Designing a nanobody against a DUF86 domain-containing protein

This site on a DUF86 domain-containing protein from unclassified Elusimicrobiota posed a problem of mixed chemistry. Hydrophobic side chains lay among polar and charged ones on a mostly helical surface, so covering the former risked cutting the latter off from water. The structures and binding effects described here all came from computation, and none was measured.

Target sequence: MLDRERILAKSGELERYLKELDEVFPANIEEYKKIEKKRSCERILQLIIECLIDIAKLFVKNLRLGIPSGENDLLKKLSEAKVLSASSAAALQSMRGFRNILIHDYADVDDALVFKYVMENSGDFDKIRREFLEFLKNGK

Starting nanobody sequence: EVQLVESGGGLVQAGGSLRLSCVASGIDDDQLDGAWYRQPPGNERDWVATIFDDYIRYADSVKGRFTVSRDNAKNTLYLQMNSLEPEDTATYYCWDIYNDIWGQGTLVTVSS

Here is the predicted structure of the unmutated complex.
Amino acid sequence: MLDRERILAKSGELERYLKELDEVFPANIEEYKKIEKKRSCERILQLIIECLIDIAKLFVKNLRLGIPSGENDLLKKLSEAKVLSASSAAALQSMRGFRNILIHDYADVDDALVFKYVMENSGDFDKIRREFLEFLKNGK
Amino acid sequence: EVQLVESGGGLVQAGGSLRLSCVASGIDDDQLDGAWYRQPPGNERDWVATIFDDYIRYADSVKGRFTVSRDNAKNTLYLQMNSLEPEDTATYYCWDIYNDIWGQGTLVTVSS
Repeated sequence: MLDRERILAKSGELERYLKELDEVFPANIEEYKKIEKKRSCERILQLIIECLIDIAKLFVKNLRLGIPSGENDLLKKLSEAKVLSASSAAALQSMRGFRNILIHDYADVDDALVFKYVMENSGDFDKIRREFLEFLKNGK
Repeated sequence: EVQLVESGGGLVQAGGSLRLSCVASGIDDDQLDGAWYRQPPGNERDWVATIFDDYIRYADSVKGRFTVSRDNAKNTLYLQMNSLEPEDTATYYCWDIYNDIWGQGTLVTVSS
């Protein structure tokens, strides 16, 4: 049985972070390179991706799709169960890697990579959120 | 368990070339995305190159000389290093982005 309250609460958190990203994320790389912008964007992006992964984990647990051997397997289970489209599962796998790039403290984060990734892929944050909510509304 | 093993380092004359390999074992990811870093003697680890999905990025100091690539069938990342300079002398490390793990490194020494 799906824990609808917990999934909806996480979706609400995600919606707030998406709005914050929209308000903060600059239109050009020169503004992004400013340290306050960069730090804010990195933190918000990390929170968005963590919310998406948390929701994914709730679905795997609540639908009893088995114990995943790792995060990639978790996403494969969601695609097989039609919680996410194949493209959205692949996007979330990519976001898992991107989160590790954002939080890695051994090296400077490549500002150009981060900025380009967000410009090209931020639409997928909301797409995945909508697919989760659609499954919740239509699911058993 | 996931392990990374770098190879291909060694001693090379300035202007020469080397190809480093980073072989992953125990991964269940569909592709190997990662980065190369280097640690010159007595210095901090510096970023060299990243391959992540369709994104390929290089540090300014290596652009045009180094090329990162992968072979998913072999679970291997490569770093092709051309036009080597003494400043490229370092231990080179591979980092697996998805599993957040490092190899043990391979030493590259470029003599003048």

Residues were numbered sequentially along each chain, without an antibody scheme. Each variant was built on and compared with the reference, the best design up to that point.

The first variant carried D29A+D30Q in CDR1, and its predicted binding was, in short, far worse. Binder D29 had formed a hydrogen bond to target Q93 and a salt bridge with target R96, while binder D30 only grazed target N72 and K76. The variant could not be placed reliably. Losing the salt bridge may have mattered, but the two changes were not separated.

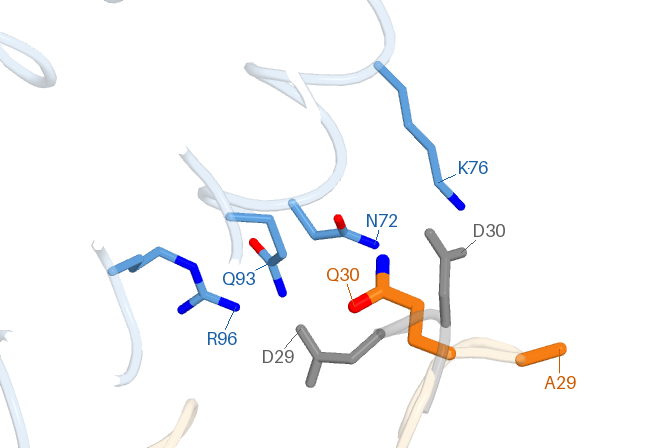
D29A+D30Q laid onto the earlier pose near target N72, K76, Q93 and R96, with old side chains gray, new ones orange and target residues blue. These views use one predicted model apiece and draw its polar contacts as dashes; only those that persist from model to model count as bonds in the text.

With Y55D+Y98G swapped in, the binder was predicted to bind about as well as the reference. In CDR2, Y55 had rested against target L113, K116, Y117 and E120 and hydrogen bonded to E120 and N121. In CDR3, Y98 had covered target Q93, R96 and G97. The variant took a different pose, with D55 against target I67 and G98 keeping a backbone hydrogen bond to target R96. The tie therefore said little about the original interface, and the reference stayed.

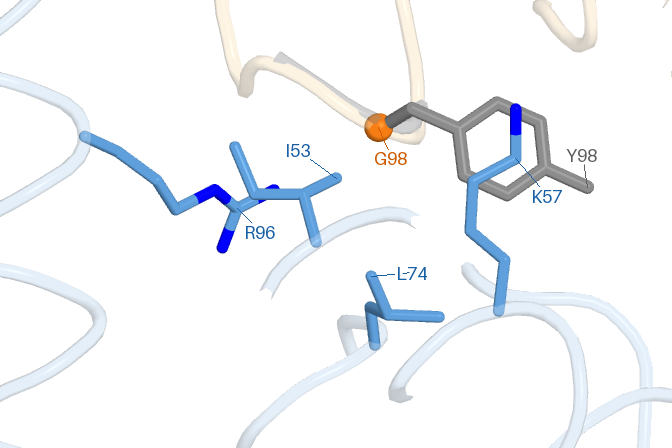
Y98G, with the old binder laid onto the new pose near target I53, K57, L74 and R96.

Y55A+R57L within CDR2 strongly disfavored modelled binding. Alanine removed the ring and hydroxyl of binder Y55, while leucine could not reproduce the salt bridge from binder R57 to target D110. No dependable pose emerged, perhaps because two neighboring contacts around target L113 were disturbed at once.

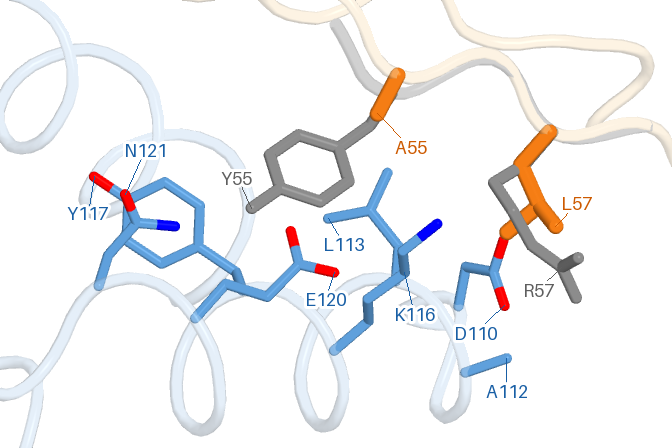
Y55A+R57L laid onto the earlier pose near target D110, L113, Y117, E120 and N121.

For the binder carrying Y98M, predicted association was heavily disfavored relative to the reference. Besides its packing, the tyrosine had made backbone hydrogen bonds to target R96 and N100. Methionine could in principle have kept these, yet the variant found no settled position. The contacts did not explain so large a loss.

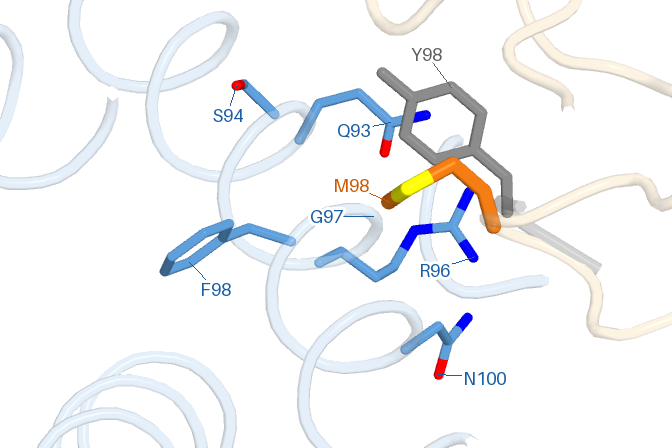
Y98M laid onto the earlier pose near target Q93, R96, G97 and N100.

The computed verdict on F52A in CDR2 was much worse. The phenyl ring had lain over target G97, among S94, F98, I101 and Y117. A glycine leaves room on a helix for a flat side chain to approach closely, and alanine was probably too small to fill it. No reliable complex was predicted.

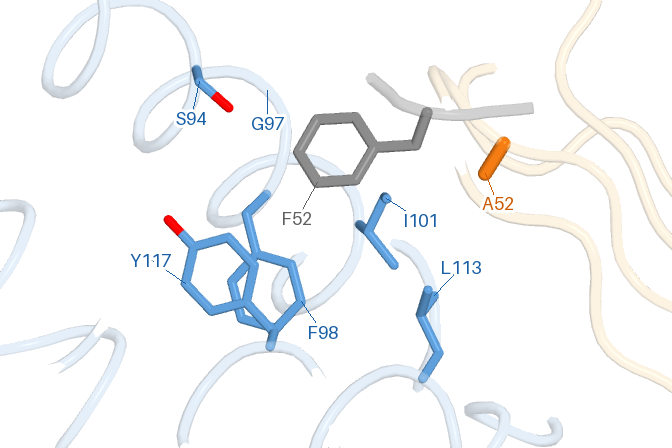
F52A beside target S94, G97, F98, I101 and Y117.

Putting Y98R+D100E into CDR3 gave a far weaker predicted binder with no well-defined pose. Binder Y98 had rested on target Q93, R96 and G97, whereas binder D100 had made only slight contact with target N100 and H104. Arginine may have been repelled by target R96, but uncharged methionine had also fared badly here, so losing the ring could have been enough. The part played by D100E was not isolated.

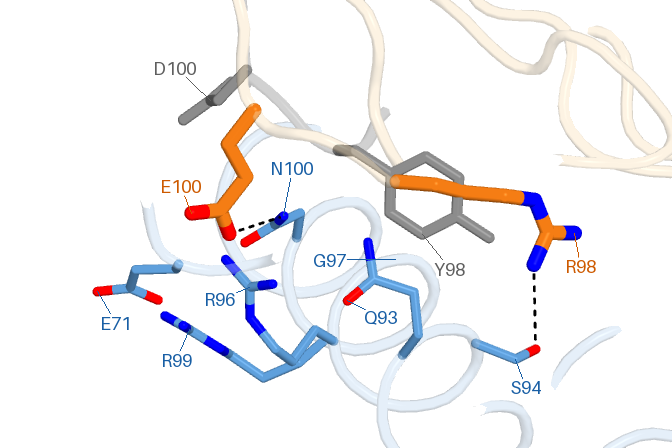
Y98R+D100E beside target Q93, R96, G97, R99 and N100.

R57A within CDR2 weighed heavily against predicted binding. Arginine had leaned on target D110 and L113 and paired its charge with D110. Alanine removed the charge and most of the reach, and the pose became uncertain. This suggested that the starting design relied on the arginine, though not whether for packing or for charge.

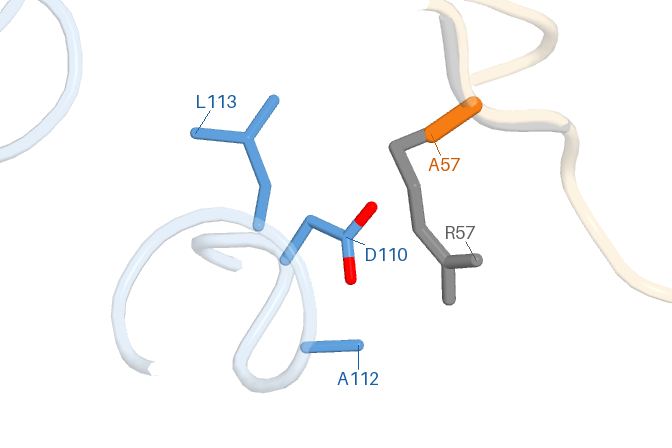
R57A laid onto the earlier pose near target D110, A112 and L113.

For the binder carrying D53E+Y98M, in CDR2 and CDR3, predicted association was favored over the reference, which it replaced. Binder E53 kept the hydrogen bond to target S94. Binder M98 covered target Q93, R96 and G97 as tyrosine had, keeping the backbone bond to R96 but not to N100. Elsewhere, binder D29 traded its salt bridge with target R96 for a hydrogen bond to target N72, and binder R45 met target Y106. Since Y98M alone had fared badly, D53E made the difference in this pairing. Its extra length may have eased the fit, although the contacts did not establish that.

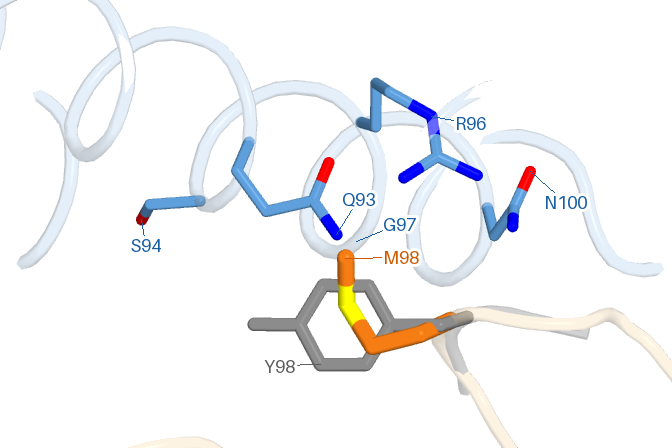
Y98M beside target Q93, S94, R96, G97 and N100.

I97P+M98Y could be summed up as a large predicted setback from the new reference, and no trustworthy pose remained. Binder I97 had sat against target G97 and I101, with a backbone hydrogen bond to target N100. Proline restricts the backbone and lacks an amide hydrogen, so it may have distorted CDR3. The return to tyrosine was not tested separately alongside E53 and could also have contributed.

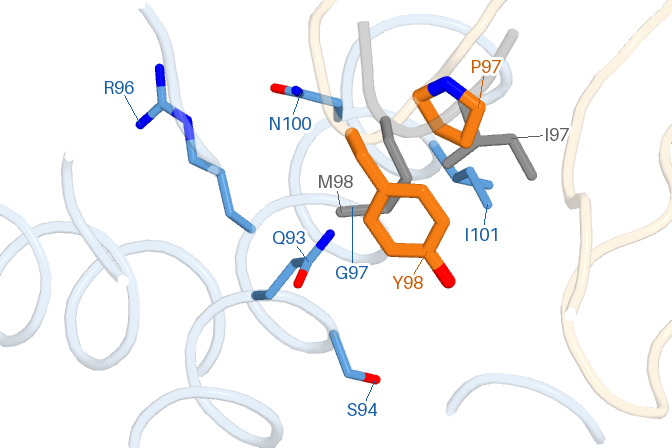
I97P+M98Y beside target Q93, R96, G97, N100 and I101.

With W95L in CDR3, the nanobody ended up a much weaker predicted binder. Tryptophan had lain against target N100 and H104, whereas the leucine variant had no convincing placement. Leucine kept the hydrophobic character, so the broad, flat face of the indole was probably what suited these amide and imidazole side chains.

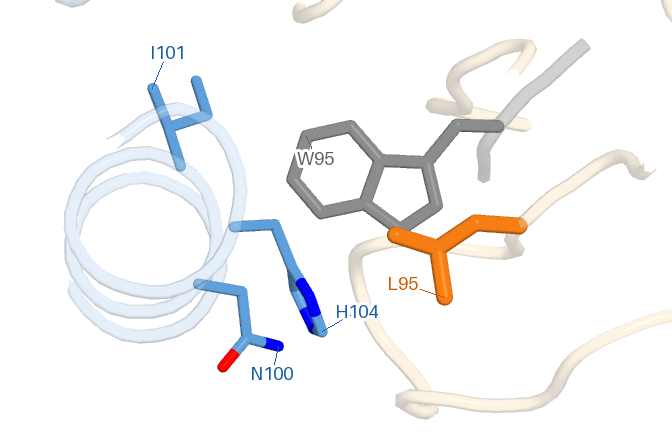
W95L beside target N100, I101 and H104.

D54K+R57A within CDR2 favored modelled binding, and both changes were carried forward. Binder D54 had lacked a steady partner, but K54 formed a salt bridge with target E120. Binder A57 gave up the bridge to target D110 while still touching L113. Binder T50 and W95 gained packing against target L113 and I101, respectively. Meanwhile, hydrogen bonds from binder D28 to target N72 and from binder D29 to target Q93 disappeared, as did the contact of binder R45 with target Y106. R57A alone had been very costly, so the new salt bridge plausibly compensated for the old one, though the reference had also changed in between.

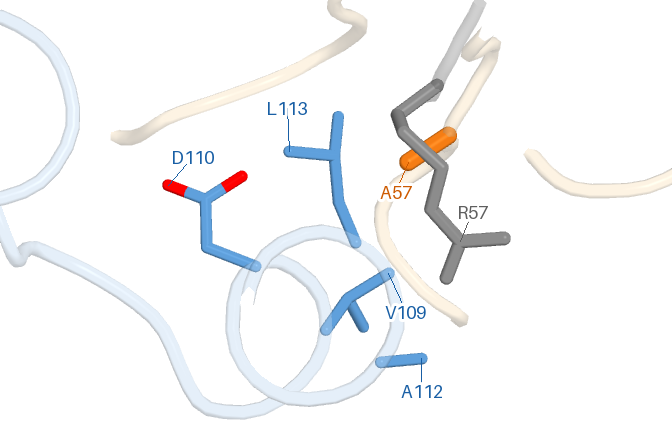
R57A beside target V109, D110, A112 and L113.

With D29Y in CDR1, association was computed to be more favorable, and the change joined the reference. By then the aspartate only brushed target N72 and Q93, and tyrosine made no lasting contact either. The one gain was packing of binder M98 against target R96. Removing a charge that no longer had a partner may have helped, but the direct contacts did not account for the improvement.

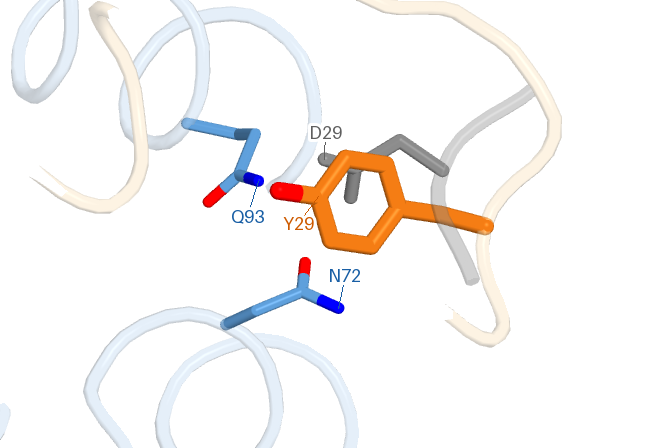
D29Y beside target N72 and Q93.

In brief, F52E was predicted to be much worse than the reference. Phenylalanine had fitted among target G97, F98, I101 and Y117, and with glutamate the binder could not be positioned reliably. Burying a carboxylate there would be costly, and the similar result with alanine suggested that the ring itself was needed.

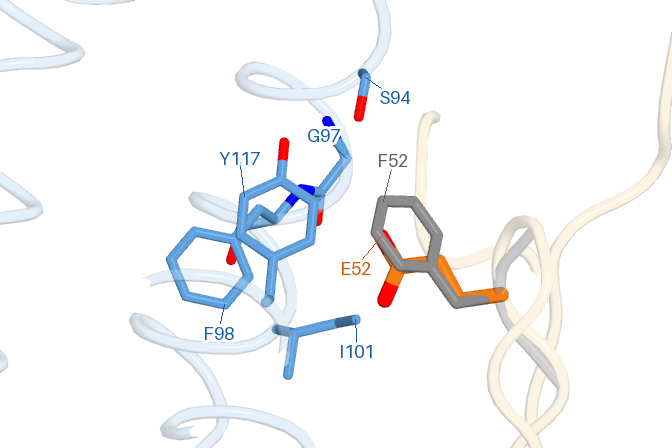
F52E laid onto the earlier pose near target G97, F98, I101 and Y117.

Swapping W95S+M98H into CDR3 left a far weaker predicted binder. Serine kept none of the steady contacts that tryptophan had made with target N100, I101 and H104. Histidine only skimmed target Q93, G97 and N100, where methionine had packed against Q93, R96 and G97. The result agreed with a need for a large side chain at binder position 95, but both changes lost contact and neither could take sole blame.

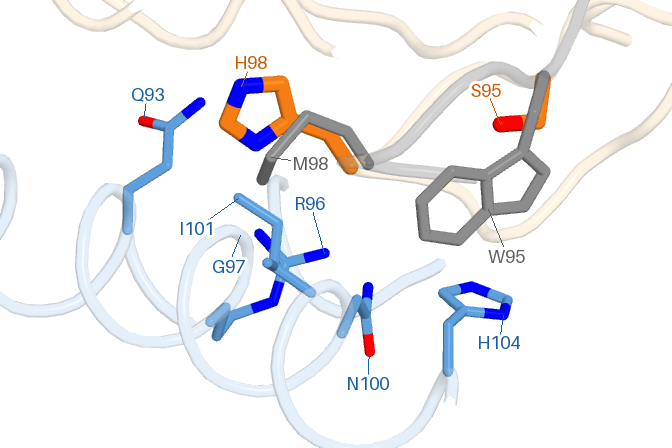
W95S+M98H beside target Q93, R96, G97, N100, I101 and H104.

Y55R within CDR2 disfavored predicted binding, and the reference was kept. Arginine still lay against target L113 and Y117 and formed a salt bridge with E120, but it lost the packing against target K116 and the hydrogen bond to N121. An added charge pair apparently did not replace a ring and hydroxyl that served both the nonpolar and polar parts of this patch.

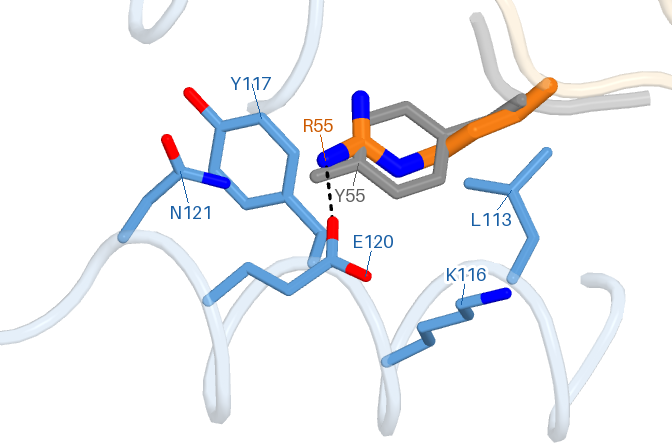
Y55R beside target L113, K116, Y117, E120 and N121.

The best design overall carried D29Y+D53E+D54K+R57A+Y98M. It was predicted to bind far better than the start, with a confidently modelled interface.

Final sequence: EVQLVESGGGLVQAGGSLRLSCVASGIDYDQLDGAWYRQPPGNERDWVATIFEKYIAYADSVKGRFTVSRDNAKNTLYLQMNSLEPEDTATYYCWDIMNDIWGQGTLVTVSS

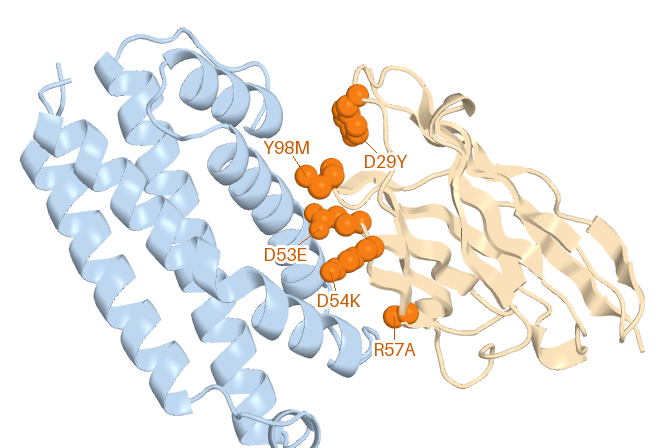
The whole final complex, with the target pale blue, the binder pale orange and side chains that differ from the start as orange spheres.

The predictions favored a binder built around aromatic side chains: F52 over target G97, F98, I101 and Y117, W95 against target N100, I101 and H104, and, in this pose, Y55 along target L113, K116 and Y117 with hydrogen bonds to E120 and N121. Binder I97 and M98 added nonpolar cover around target G97, with methionine favored only in designs that also had E53. Polar support ran from binder E53 to target S94, binder K54 to target E120 and binder D100 to target H104. Binder W47 lay on the target loop from D108 to D110, and binder T50 and A57 met target L113.

The predictions argued against shrinking binder positions 52 or 95 or placing negative charge at 52, and against arginine at 55 and probably proline at 97. Positions 29, 57 and 98 appeared to depend on context, since changes there accompanied large predicted losses in one setting and gains in another.